The target is an antibiotic biosynthesis monooxygenase from Actinomycetota, possibly a single domain of it. The starting binder is a 122-residue nanobody (VHH) that has no reliably modelled position on the target.

Target sequence: MFVNLVRFPALVEGREAAFVEWFERSNKVYRDFPGFVLRRLLRSADGSYAAVVEHASELTFMAMHTSPERQQMWDEVEPLLQGRPEPAFFEVVDEVLPESCSLEDRS

Starting design: QVQLVESGGGLVQAGGSLRLSCAASGSLSSFHFIGWYRQAPGKQRELVAVIRQGGRTTYADSVEGRSTISSDNAKNTVYLQLSSLKPEDTAVYYCNALSFGKSSSGDGDQYWGQGTQVTVSS

Every structure, gain, loss and neutral effect here is computed rather than measured. Residues are numbered sequentially along each chain, not by an antibody scheme. Each variant edits the binder and is compared with the baseline, the best design so far.

## Variant 1

What does reversing a CDR3 charge with K102E do?

Result: It is predicted to be tolerated. Neither design docks convincingly, so there are no contacts to compare, and the baseline stays.

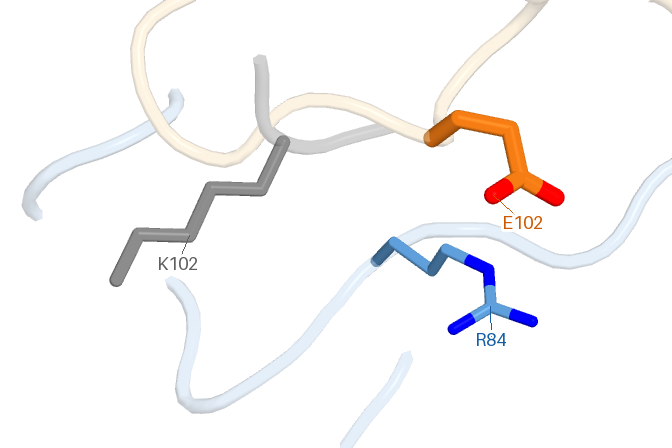
K102E near target R84, with the old side chain gray, the new one orange and target residues blue. Dashes in these pictures mark polar contacts in a single prediction; the text follows the consensus of the predictions, so the two can differ.

## Variant 2

How does F33W + G108A, enlarging residues in CDR1 and CDR3, fare?

Result: Predicted binding is weaker. With the pose still uncertain, contacts offer no explanation. Both edits are dropped.

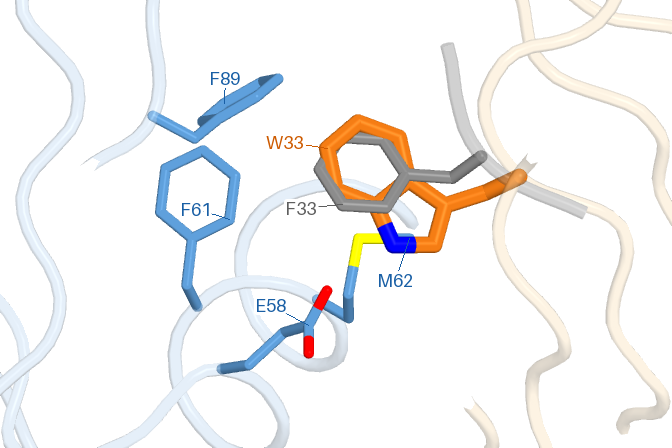
F33W with target E58, F61, M62 and F89.

## Variant 3

What follows from F31I, trading a CDR1 ring for a branched side chain?

Result: Predicted affinity increases greatly, and a credible pose appears. I31 itself makes no lasting target contact, so the effect is probably indirect, perhaps through the loop's shape. F31I enters the baseline.

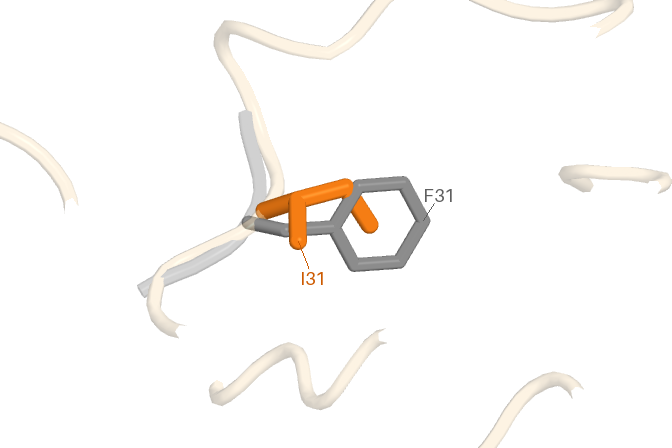
F31I, with no target residue close enough to draw.

## Variant 4

What about a similar swap nearby in CDR1, F33V?

Result: Computed binding goes down sharply, and the pose becomes unreliable. F33 nestles among target F2, E58, F61, M62 and F89, a mostly hydrophobic patch that valine is probably too short to fill. F33 stays.

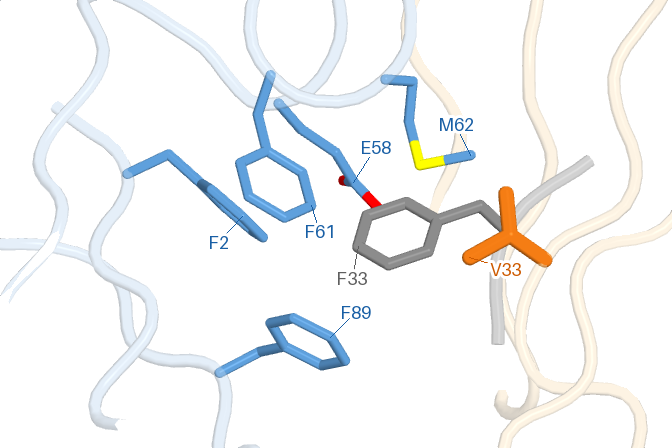
F33V with target F2, E58, F61, M62 and F89.

## Variant 5

How does F33Y + F100I, in CDR1 and CDR3, compare?

Result: The pair is predicted to be very damaging, leaving no dependable pose, and is dropped. Baseline F100 lies against target F61, H65, P87 and F89, sharing two partners with F33. Either edit could disturb this aromatic cluster.

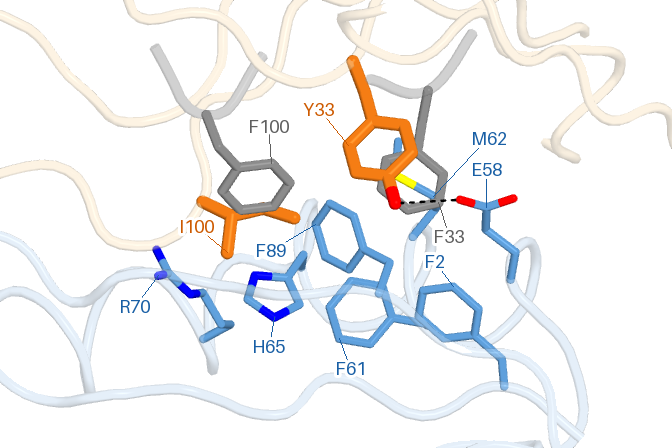
F33Y + F100I with target F61, M62, H65 and F89.

## Variant 6

What does F33Y do alone?

Result: Predicted binding is much weaker, again without a settled pose. The added hydroxyl may be hard to accommodate where F33 meets the target's nonpolar side chains. This edit could account for the previous loss, leaving the effect of F100I unknown. F33 stays.

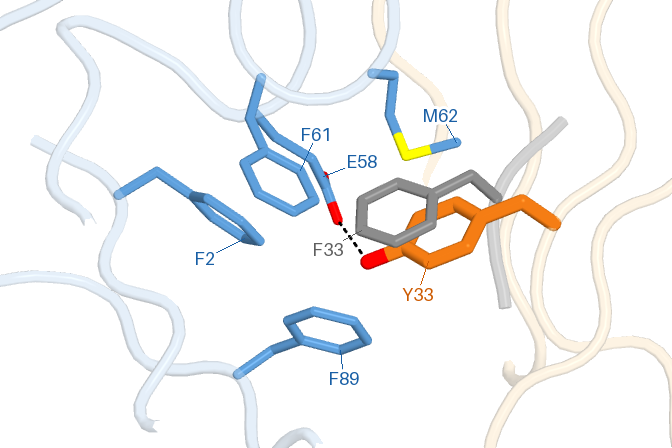
F33Y with target F2, E58, F61, M62 and F89.

## Variant 7

What happens with tyrosines in CDR1 and CDR2, H32Y + R52Y?

Result: Predicted affinity decreases steeply, and the docking turns uncertain. In the baseline, H32 rests on target F89, while R52 touches target F2 and forms salt bridges with target E58 and E91. Neither edit can be singled out, and neither is kept.

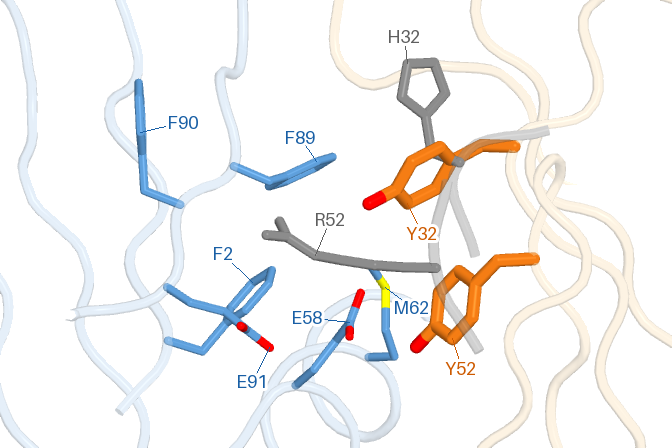
H32Y + R52Y with target F2, E58, F89 and E91.

## Variant 8

What does removing a CDR3 charge with D107T do?

Result: Computed binding is about unchanged. D107 has a salt bridge to target R70, a backbone hydrogen bond to target H65 and contact with target W74. T107 keeps none of these, while binder L98 gains contact with target T66. The aspartate seems dispensable, though the baseline retains it.

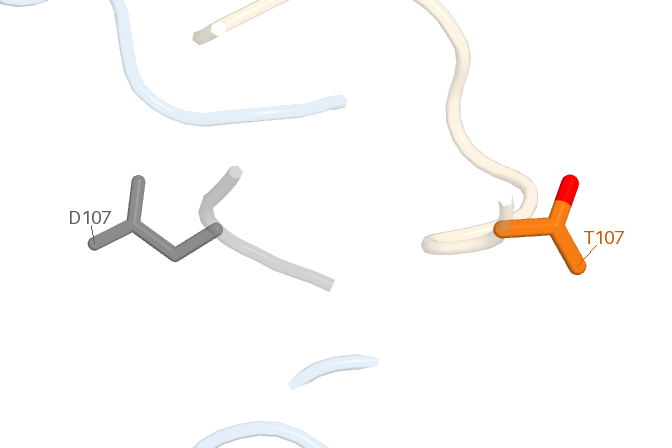
D107T, with no target residue within drawing range.

## Variant 9

How does T58N + L98A, in CDR2 and CDR3, perform?

Result: It is predicted to diminish binding severely, with no trustworthy pose. Binder T58 touches target S57 and hydrogen-bonds to the backbone of target L59, while L98 leans on target M62 and H65. Alanine may leave a gap, but the edits are not separated. Both are dropped.

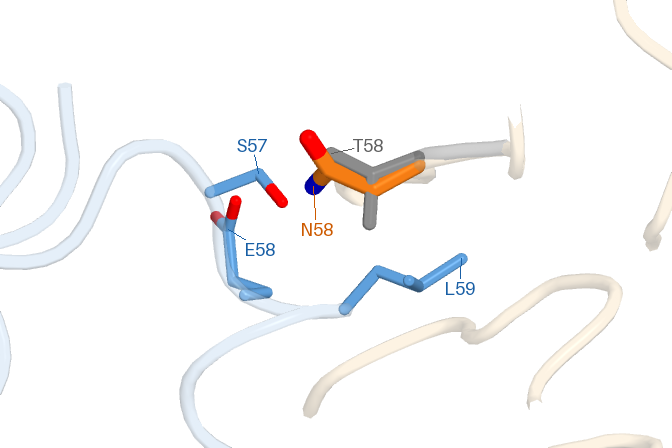
T58N with target S57, E58 and L59.

## Variant 10

What comes of R56H + S104R + Q110N, spanning CDR2 and CDR3?

Result: Predicted affinity decreases. H56 hydrogen-bonds to target E58 and E91 but lacks arginine's salt bridge to E58. R104 loses serine's faint contact with target E78, and N110 stays on target T66 while adding a hydrogen bond to target Q71.

Elsewhere, target R70 switches salt-bridge partner from binder D107 to D109, and binder N96 leaves target M62. Lost charge pairing at position 56 is one possible cause among several. The baseline stays.

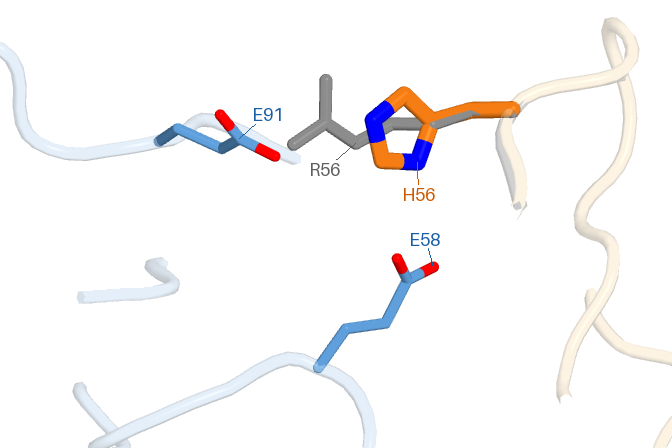
R56H with target E58 and E91.

## Variant 11

What if F33Y is paired with a CDR3 edit, as F33Y + G106E?

Result: Computed binding goes down, though a pose survives. Y33 hydrogen-bonds to target E58 and still touches target M62, but loses target F2, F61 and F89. Binder H32 also leaves target F89. E106 brushes target R84, whereas glycine brushed target W74. The new hydrogen bond seems a poor exchange for aromatic packing, and the pair is dropped.

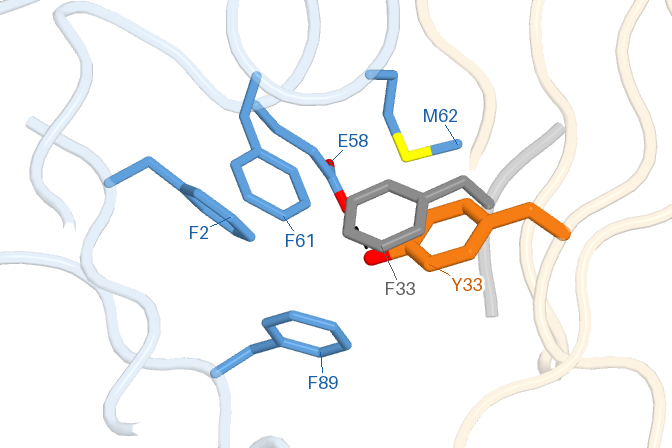
F33Y with target F2, E58, F61, M62 and F89.

## Variant 12

What does a large CDR2 ring, R52W, do?

Result: It is predicted to be tolerated. Arginine's salt bridges to target E58 and E91 disappear, and tryptophan lies against target F2, F89, F90 and E91. Either packing compensates or those bridges contribute little. The baseline is unchanged.

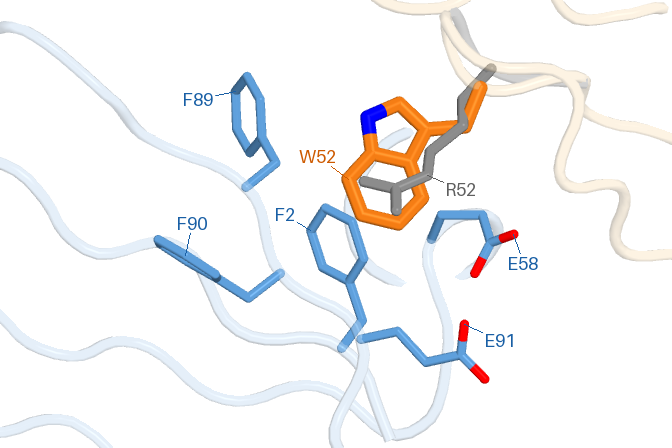
R52W with target F2, E58, F89, F90 and E91.

## Variant 13

How does R52S + K102E + S105R, rearranging CDR2 and CDR3 charges, fare?

Result: Predicted binding is stronger. S52 gives up arginine's contacts, E102 loses lysine's glancing contact with target R84, and R105 grazes that residue where serine grazed target W74. These contacts do not explain the gain, but they show that the R52 salt bridges can be spared. All three edits join the baseline.

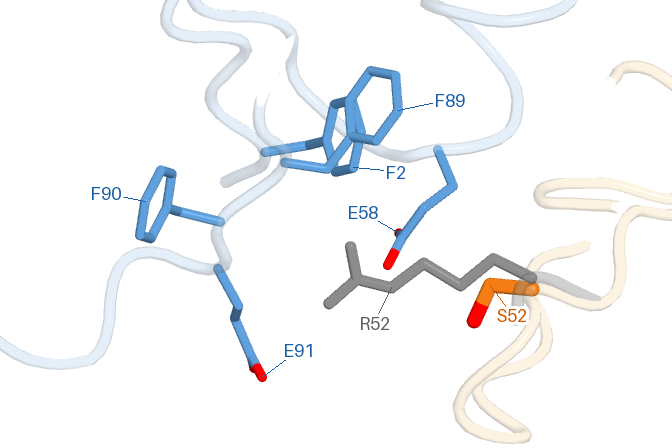
R52S with target F2, E58, F89 and E91.

## Variant 14

What does a polar ring in CDR3, L98H, do?

Result: It is predicted to be highly damaging. H98 still touches target M62 and replaces leucine's packing against target H65 with a hydrogen bond. Meanwhile, binder F33 loses target F61, binder N96 loses target M62, and binder D107 loses its backbone bond to target H65. Histidine seems to unsettle a snug fit, so L98 stays.

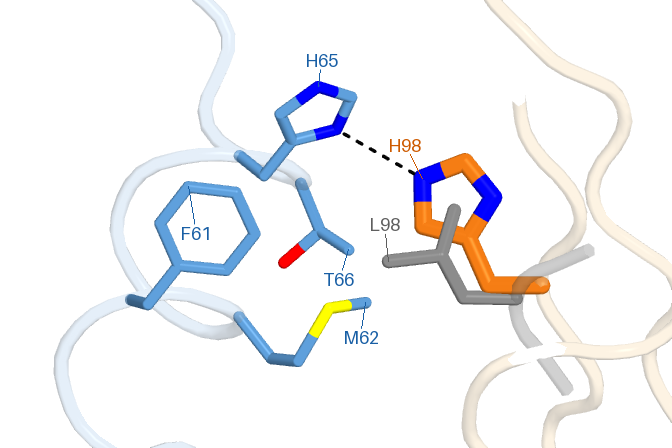
L98H with target F61, M62, H65 and T66.

## Variant 15

What about aromatic residues in CDR2 and CDR3, R56Y + L98F?

Result: Computed binding goes down drastically, and no convincing pose remains. Tyrosine cannot reproduce the salt bridges from R56 to target E58 and E91, and phenylalanine may crowd target M62 and H65. Either could be responsible, and neither is kept.

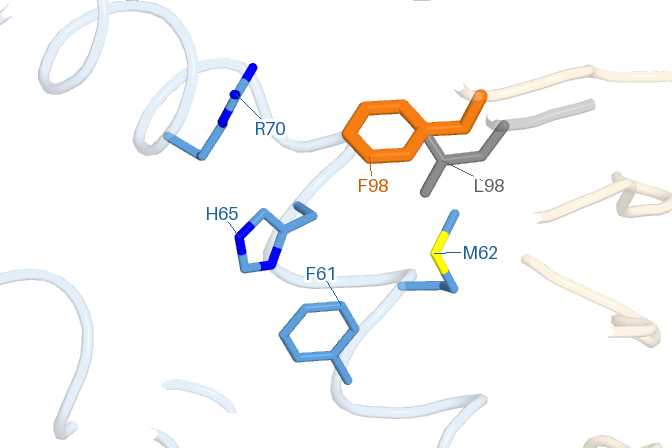
L98F with target F61, M62, H65 and R70.

## Variant 16

How does N96W, at the base of CDR3, compare?

Result: Predicted affinity decreases markedly, and the binder no longer docks reliably. N96 sits against target M62, where there is probably too little room for tryptophan. N96 stays.

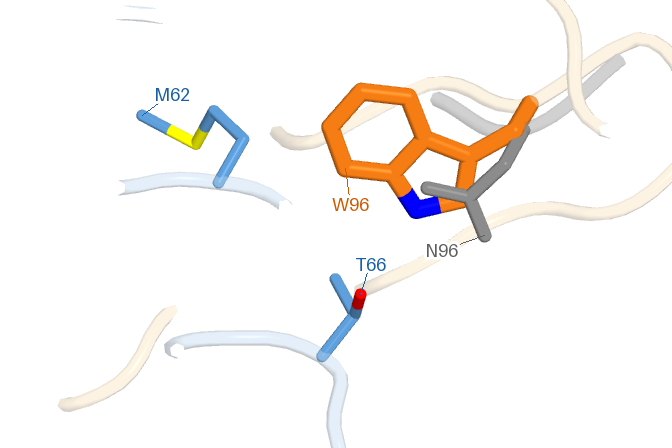
N96W with target M62 and T66.

## Variant 17

What do two CDR3 tyrosines, F100Y + R105Y, do?

Result: They are predicted to diminish binding. Y100 keeps target H65, P87 and F89 and adds a hydrogen bond to H65, but loses target F61. Y105 turns a light touch on target R84 into a backbone hydrogen bond, while binder D107 loses its own to target H65. Poorer aromatic packing may outweigh the new bonds, though neither edit is isolated. Both are dropped.

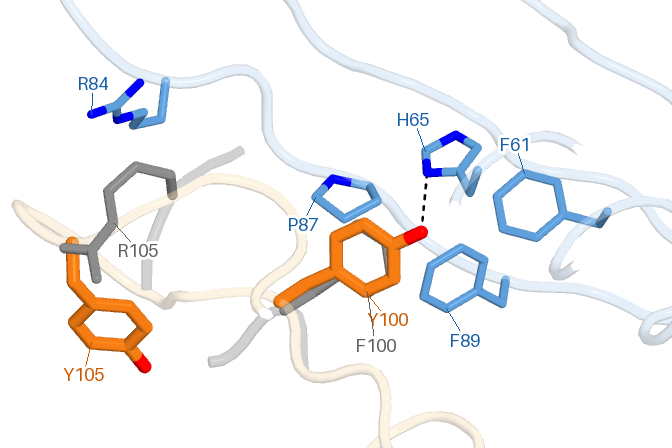
F100Y + R105Y with target F61, H65, R84, P87 and F89.

## Variant 18

What happens with S99I + G101D, flanking F100 in CDR3?

Result: The pair is predicted to be advantageous. Position 99 has no persistent target contact before or after, whereas D101 makes a backbone hydrogen bond to target R84 that glycine lacked. That bond may help, as may a stiffer loop, but the credit cannot be divided. Both edits are kept.

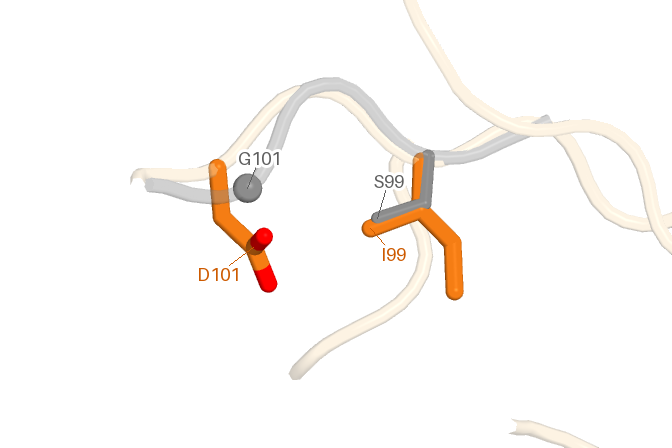
S99I + G101D, with no target residue near enough to show.

## The best design

Variant 18 is the best overall, carrying F31I + R52S + S99I + G101D + K102E + S105R. Its predicted binding is far stronger than the starting design's, and its interface is modelled with confidence.

Final design: QVQLVESGGGLVQAGGSLRLSCAASGSLSSIHFIGWYRQAPGKQRELVAVISQGGRTTYADSVEGRSTISSDNAKNTVYLQLSSLKPEDTAVYYCNALIFDESSRGDGDQYWGQGTQVTVSS

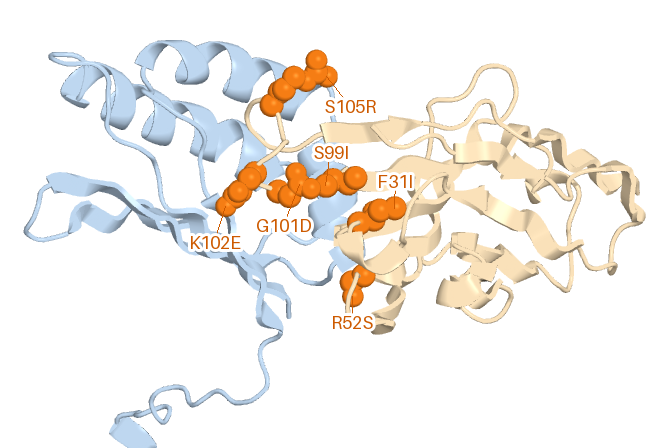
The whole final complex, target pale blue and binder pale orange, with side chains that differ from the start as orange spheres.

## What this target wants

The predictions favor a hydrophobic center, with binder F33 and F100 covering the target's F61 and F89, where a helix meets the strands. Around target M62, they favor leucine at binder position 98 and a compact residue at 96. Framework L47 and CDR2 V50 extend the packing to target L59.

At the rim, the favored design pairs a positive R56 with target E58 and E91. It also has hydrogen bonds from binder T58 to the backbone of target L59, from binder Y37 to target T66, and backbone hydrogen bonds linking binder D101 and E102 with target R84. Salt bridges from binder positions 52 and 107 appear optional, while I31 is strongly favored over phenylalanine without steady target contact.

The predictions argue against shrinking binder F33 or adding a hydroxyl to it, putting histidine at 98, or placing tryptophan at 96. In the center, they consistently favor the existing packing over an extra hydrogen bond.